The target is a GNAT family N-acetyltransferase from Tumebacillus.

Target sequence: MAIRTEQITTEEQYGLALEIRMIVFVQEQNVPSEIEVDEYENEAIHVLAYDEAGRPVATGRIRPYTDGAGKMERIAVRKEGRGKGYGAAIMHKLEEIGREQGFVKFILEAQTHAETFYEKLGYANISDEPFLDAGIWHVRMVKQA

Starting minibinder sequence: MTFEEKIEEFRRRYQALRREYPSRFSPEFLRAARAMYRGFWAANGLDEEQRAEVRRRVRAEFQ

Here is the predicted structure of the unmutated complex.
């Protein structure tokens, strides 16, 4: 069966996504909590993925960026859900939404340890060198929509 | 208008959109909000840093 994913349409669903983000980025990765929720929350389209028991295990968002691009951000999978396809399911859902929005390409800033994950989804590294953001090394990656 | 007055005008316009649309997550709201942002940036000549600052200053409204 395909992994269940959905666009967030309620405050309750958004709270579930924020819970995942707090666990993954703030608690596990030590991102300061005051910058995790940012000025783009209201402009982004957010998604959730659920496990077989109906529990939310992954989230991500896409927002308009420059040059007709959609920017993928806040891709997070709870520890117990890793290695089971939830990250790919989130990315596929965001790409579907992004095509519906008319974005011509997708851009993201991957943590360097996740570069191979995005490469397998068709993203290409366009950075000359990794860069530091919120204390974590990143590369910029792009995929044509 | 001063930059502070532009921030307050943006806040008022955003609040009006939130009252007009039943959900801030709906496609209708998202389209209207994006259109309002684009028009506001252009009408006020705001560069990217200024736009980010406006967003930060009114961030409480986005919750």
């Amino acid at each position: 069966m395909a992994i269940r994913t959905e666009q967030i349409t309620t405050e309750e669903q958004y709270g579930l996504a924020l819970e995942i983000r707090m666990i993954v980025f703030v608690q596990e990765q030590n991102v300061p909590s005051e910058i995790e929720v940012d000025e783009y929350e209201n402009e982004a389209i957010h998604v959730l993925a659920y496990d077989e028991a109906g529990r939310p295990v992954a989230t991500g968002r896409i927002r308009p960026y420059t040059d007709g691009a959609g920017k993928m951000e806040r891709i997070a999978v709870r520890k117990e859900g890793r290695g089971k396809g939830y990250g790919a399911a989130i990315m596929h859902k965001l790409e579907e939404i992004g095509r519906e929005q008319g974005f011509v390409k997708f851009i993201l800033e991957a943590q360097t340890h996740a570069e191979t994950f995005y490469e397998k989804l068709g993203y290409a590294n366009i950075s000359d060198e990794p860069f530091l953001d919120a204390g974590i090394w990143h590369v910029r990656m792009v995929k044509q929509a | 208008m001063t930059f502070e007055e532009k921030i307050e005008e943006f806040r008022r316009r955003y609040q009006a959109l939130r009252r007009e649309y039943p959900s801030r997550f709906s496609p209708e709201f998202l389209r209207a909000a994006r259109a309002m942002y684009r028009g506001f940036w252009a009408a006020n000549g705001l560069d990217e840093e200024q736009r980010a600052e406006v967003r930060r200053r009114v961030r409480a409204e986005f919750q």

All structures and binding changes described here are computed predictions, not laboratory observations.

Do the binder substitutions Ala33Gln and Arg51Gln tend to improve or spoil binding? They improve predicted binding greatly, and this candidate becomes the parent sequence, the one on which further changes are made. In the binder's second helix, Ala33 has no lasting contact, whereas the longer glutamine lies against target Glu43. Position 51, in the third helix, makes no steady contact before or after. The added reach at 33 is a plausible cause, though the two substitutions are not tested separately.

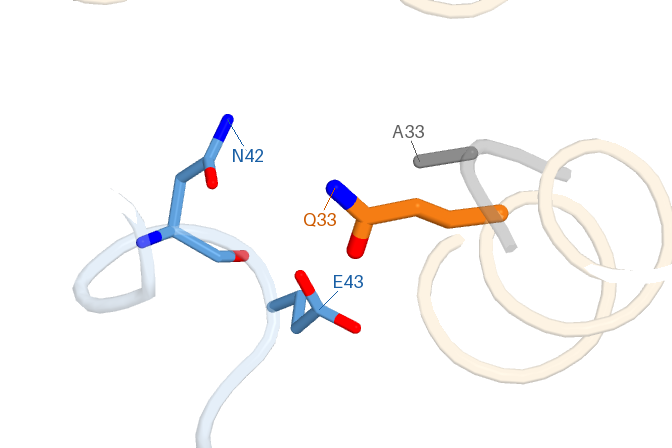
Ala33Gln beside target Asn42 and Glu43, with the old side chain gray, the new one orange and target residues blue. In every panel, a dashed line is a polar contact in that particular model; the text goes by what most predictions agree on, which may be fewer bonds.

Which binds more tightly, the candidate with Arg34Ile and Arg38Phe or the parent sequence? The parent, by a wide predicted margin. In the second helix, Arg34 rests against target Pro64 and Phe103 and hydrogen-bonds to the backbone of Gln101, while Arg38 has no steady partner. The candidate cannot be placed reliably on the target. Isoleucine is shorter than arginine and its side chain cannot donate that hydrogen bond, which may explain the loss.

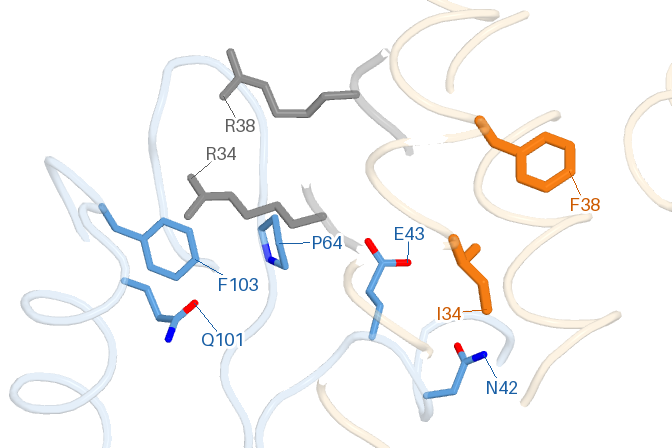
Arg34Ile and Arg38Phe overlaid on the parent's pose, near target Pro64, Gln101 and Phe103.

Do Tyr14Asn and Glu48Met affect how the binder binds? They seem to: modelled binding weakens sharply, and no trustworthy arrangement emerges. In the parent, Tyr14 of the binder's first helix hydrogen-bonds to target Asn42, while Glu48 of the third only grazes target Thr66. Asparagine can also form hydrogen bonds, but it may be too short to stand in for tyrosine.

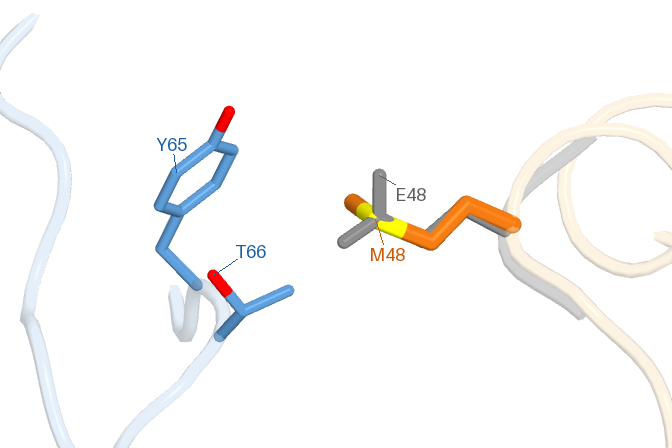
Glu48Met overlaid on the parent's pose, beside target Tyr65 and Thr66.

Would Arg24Ile with Phe25His help binding or harm it? The pair is predicted to harm it badly. Both sit in the loop after the binder's first helix, where Arg24 forms a salt bridge with target Glu11 and Phe25 nestles among target Ile8, Thr9, Thr10, Glu11 and Tyr14. The candidate's placement is uncertain, but removing the charge and making the ring smaller and more polar probably loosens this loop's hold.

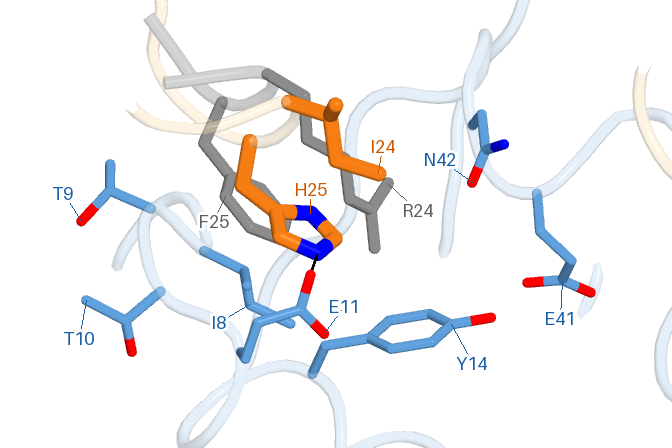
Phe25His and Arg24Ile with target Ile8 through Glu11 and Tyr14.

Between the parent sequence and a candidate carrying Arg24Pro and Gln63His, which holds the target better? The parent is expected to, by far. Proline cannot keep the salt bridge to target Glu11 and may distort the loop, while Gln63, the binder's last residue, merely brushes target Val37. Position 24 is therefore the likelier cause, although there is no dependable structure to confirm it.

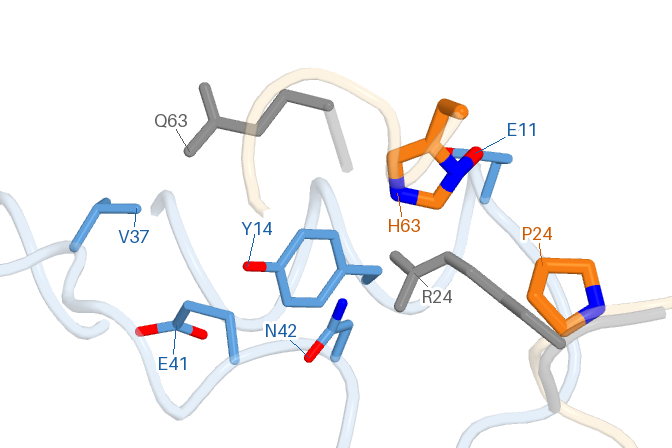
Arg24Pro and Gln63His with target residues including Glu11 and Val37.

Does binding change with Leu30Lys and Ala52Arg? Yes, predicted binding improves, and both are carried forward. Leu30, in the second helix, leans on target Ile45. Lysine keeps that contact and adds hydrogen bonds to the backbone of target Asn42 and Ala44, as suits a hydrocarbon stem tipped with an amine. In the third helix, Ala52 hardly reaches target Glu39 and Tyr40, whereas arginine forms a salt bridge with Glu39. Either gain could contribute.

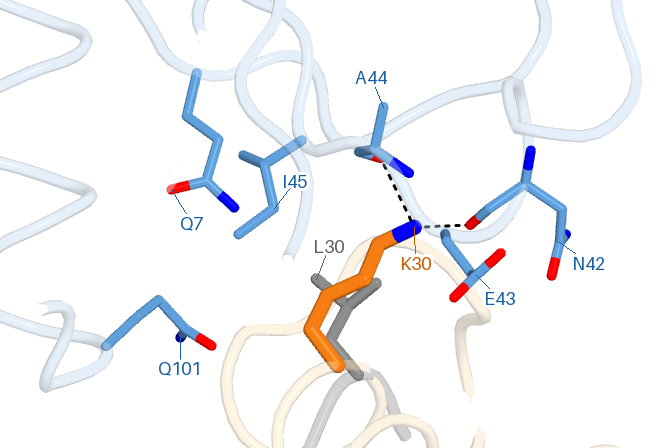
Leu30Lys beside target Asn42, Ala44 and Ile45.

Are Arg31Ser and Arg52Tyr likely to improve binding or spoil it? They spoil it severely in the prediction. Arg31, in the second helix, only skims target Glu100 and Gln101, and serine makes no steady contact. Tyr52 lies against target Glu39 and Tyr40 but replaces the salt bridge to Glu39 with a neutral hydrogen bond. Binder hydrogen bonds to target Gln7 and Asn42 also disappear. This acidic patch may reward charge more than extra packing.

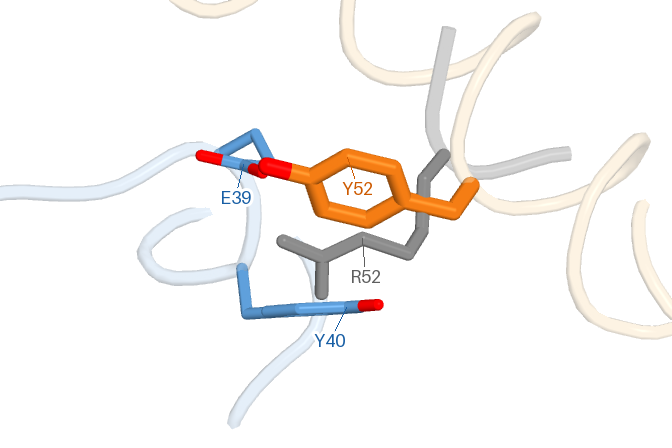
Arg52Tyr beside target Glu39 and Tyr40.

Which is the tighter binder, the Arg24Ile and Phe62Glu candidate or its parent? The parent, according to the prediction. Ile24 gives up the salt bridge to target Glu11. Near the end of the third helix, Glu62 trades phenylalanine's packing against target Asn42 for a hydrogen bond, and binder Arg56 loses its salt bridge to target Glu39. Both substitutions make the binder more negative, which probably suits this acidic surface poorly.

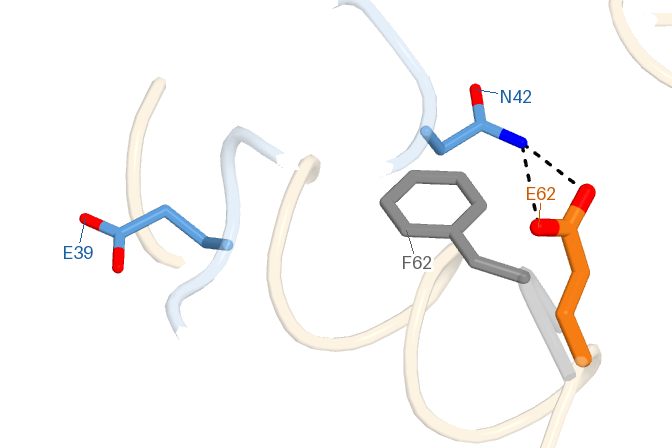
Phe62Glu beside target Glu39 and Asn42.

Do Tyr37Leu and Arg55Ile make a difference to binding? They appear to: computed binding falls steeply. In the second helix, Leu37 still touches target Glu43, as tyrosine does. In the third, Ile55 keeps arginine's packing against target Glu39 and Tyr40 but cannot form its salt bridge to Glu43. Binder Arg52 also loses its bridge to Glu39, suggesting that packing alone is insufficient here.

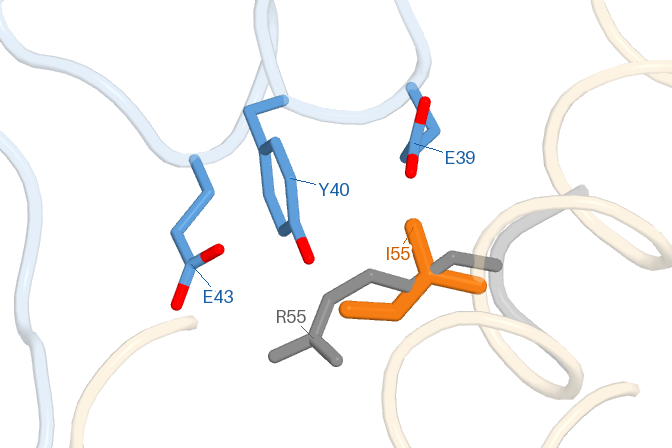
Arg55Ile among target Glu39, Tyr40 and Glu43.

Does combining Arg24Tyr with Lys30Glu tend to strengthen or weaken binding? It weakens predicted binding drastically, leaving no credible placement. Tyrosine lacks the charge to pair with target Glu11. Glutamate cannot donate lysine's hydrogen bonds to the backbone of target Asn42 and Ala44, and nearby Glu43 may repel it.

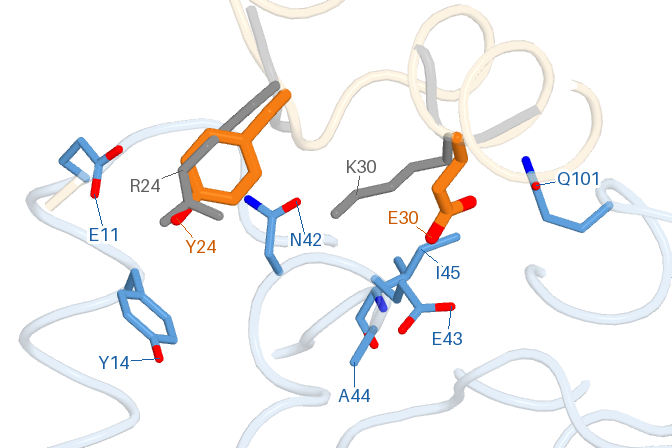
Lys30Glu and Arg24Tyr overlaid on the parent's pose, near target Glu11, Asn42, Ala44 and Ile45.

If a candidate with Arg24Lys and Arg55Tyr is set against the parent sequence, which binds more tightly? The prediction favors the parent. Lys24 preserves the salt bridge to target Glu11. Tyr55 still lies on target Glu39 and Tyr40 but offers Glu43 only a hydrogen bond, and binder Gln33 loses its contacts with target Asn42 and Glu43. The missing charge at 55 seems the likelier cause.

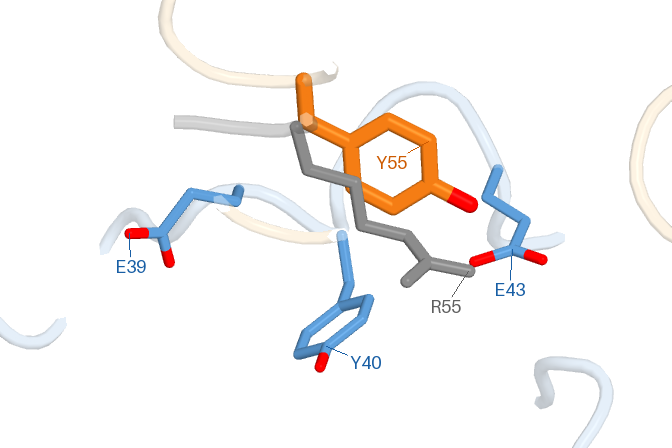
Arg55Tyr among target Glu39, Tyr40 and Glu43.

Is binding affected by Ser23Asn and Arg38Phe? It seems so: modelled binding improves, and this candidate becomes the parent sequence. In the binder's loop, Ser23 scarcely meets target Thr9, whereas asparagine hydrogen-bonds to its backbone. Phe38 replaces an unengaged arginine with a ring resting on target Pro64, a common and favorable pairing. Since Arg38Phe is accommodated here, Arg34Ile probably accounts for the loss when those two are combined.

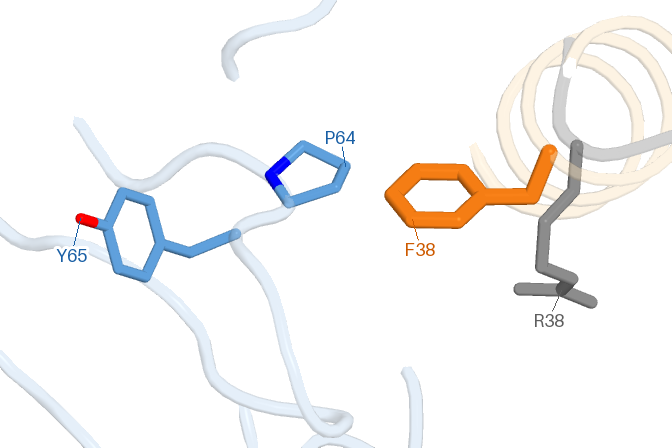
Arg38Phe beside target Pro64 and Tyr65.

Do Tyr37Val and Arg59Tyr tend to help or hinder binding? They are predicted to help, and both join the parent sequence. Val37 keeps the contact with target Glu43. In the third helix, Arg59 touches target Asp38 and hydrogen-bonds to the backbone of target Val37, while Tyr59 instead lies against Asn42 and Glu43 and hydrogen-bonds to the latter. The smaller residue at binder position 37 may make room for this ring, so the substitutions could depend on each other.

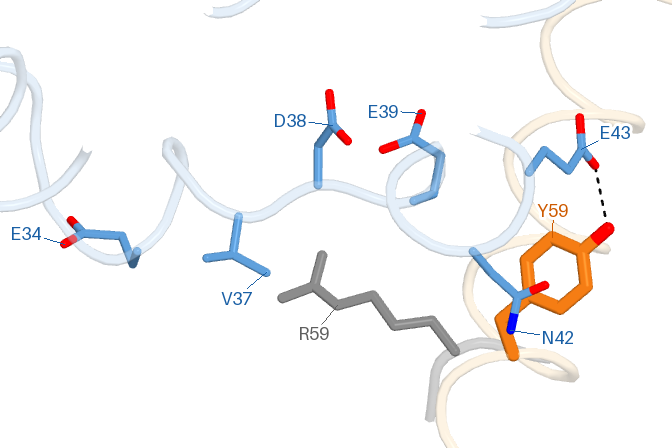
Arg59Tyr with target Val37, Asp38, Asn42 and Glu43.

Which grips the target more firmly, the parent sequence or the candidate with Tyr14Trp and Tyr59Ala? The parent, by a large computed margin. Binder Trp14 presses against target Asn42 and Glu43 but lacks tyrosine's hydrogen bond to Asn42. Ala59 touches only target Glu39, giving up the ring's packing and its hydrogen bond to Glu43. The extra bulk at 14 apparently cannot replace what the two tyrosines supply.

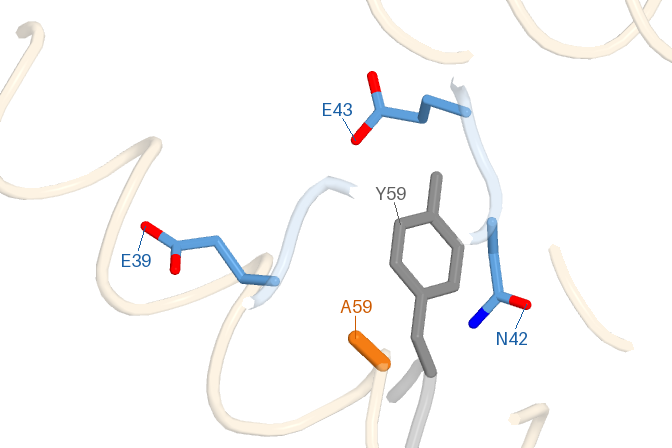
Tyr59Ala near target Glu39, Asn42 and Glu43.

Do Phe25Asn and Lys30Gln alter binding? Yes, it is expected to become much weaker. Asn25 retains the hydrogen bond from its backbone to target Gln7, but phenylalanine's broad contact patch shrinks to target Thr9 alone. Gln30 still touches target Ile45 but lacks lysine's bonds to the backbone of Asn42 and Ala44. Both losses plausibly matter.

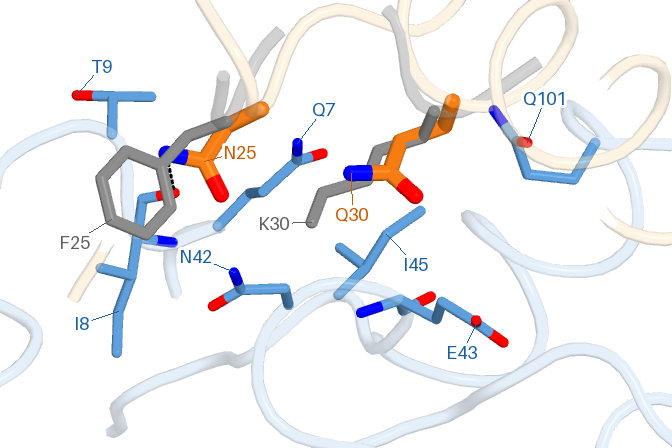
Phe25Asn and Lys30Gln with target Gln7, Thr9, Asn42 and Ile45.

Would Arg31Lys and Arg55Lys improve binding or spoil it? They spoil predicted binding heavily. Lys31 gains a hydrogen bond to the backbone of target Glu100 and a contact with Gln101. Lys55 keeps the salt bridge to target Glu43 but loses touch with Tyr40, and binder Arg56 no longer lies against target Glu39. Arginine's broad, flat tip may matter at 55, but these modest changes do not fully explain so large a drop.

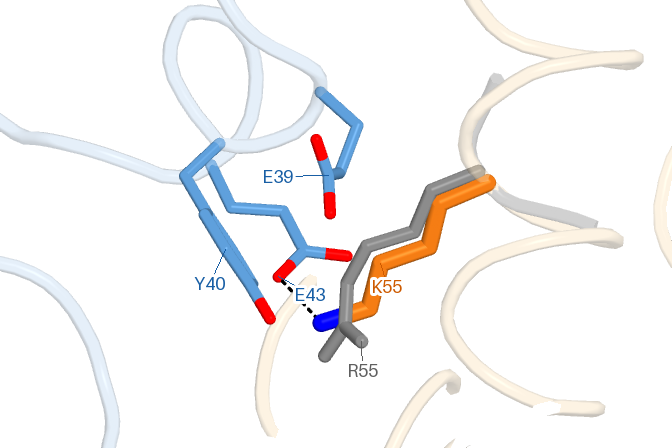
Arg55Lys among target Glu39, Tyr40 and Glu43.

The best design overall carries Ser23Asn, Leu30Lys, Ala33Gln, Tyr37Val, Arg38Phe, Arg51Gln, Ala52Arg and Arg59Tyr. It is predicted to bind far better than the starting minibinder, and its interface is modelled with confidence.

Final sequence: MTFEEKIEEFRRRYQALRREYPNRFSPEFKRAQRAMVFGFWAANGLDEEQQREVRRRVYAEFQ

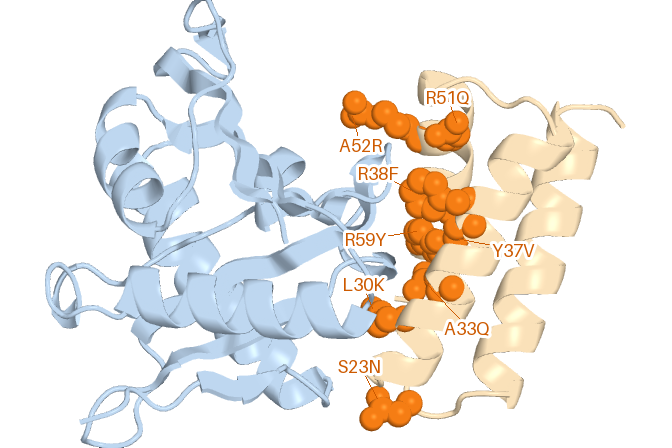
The whole final complex, with the target pale blue, the binder pale orange and side chains that differ from the start as orange spheres.

For this target, the predictions favor positive side chains facing its glutamates: binder position 24 at Glu11, Arg52 and Arg56 at Glu39, and Arg55 at Glu43. Lysine preserves the salt bridge at 24, but 55 seems to need arginine itself. They also favor hydrogen-bond donors that reach the target's backbone, as binder Asn23, Lys30 and Arg34 do.

Aromatic rings supply much of the remaining interface. Binder Phe25 covers target Ile8 through Glu11, and binder Phe38 sits on target Pro64 and Tyr65. Binder Tyr14 and Tyr59 combine packing with hydrogen bonds around target Asn42 and Glu43, joined by Gln33 and a compact Val37 from the second helix.

The predictions argue against removing these positive charges, adding acidic residues near the target's Glu39 to Glu43 stretch, or shrinking the rings at binder positions 14, 25 and 59. Because every candidate changes two residues, each single-position preference remains an inference.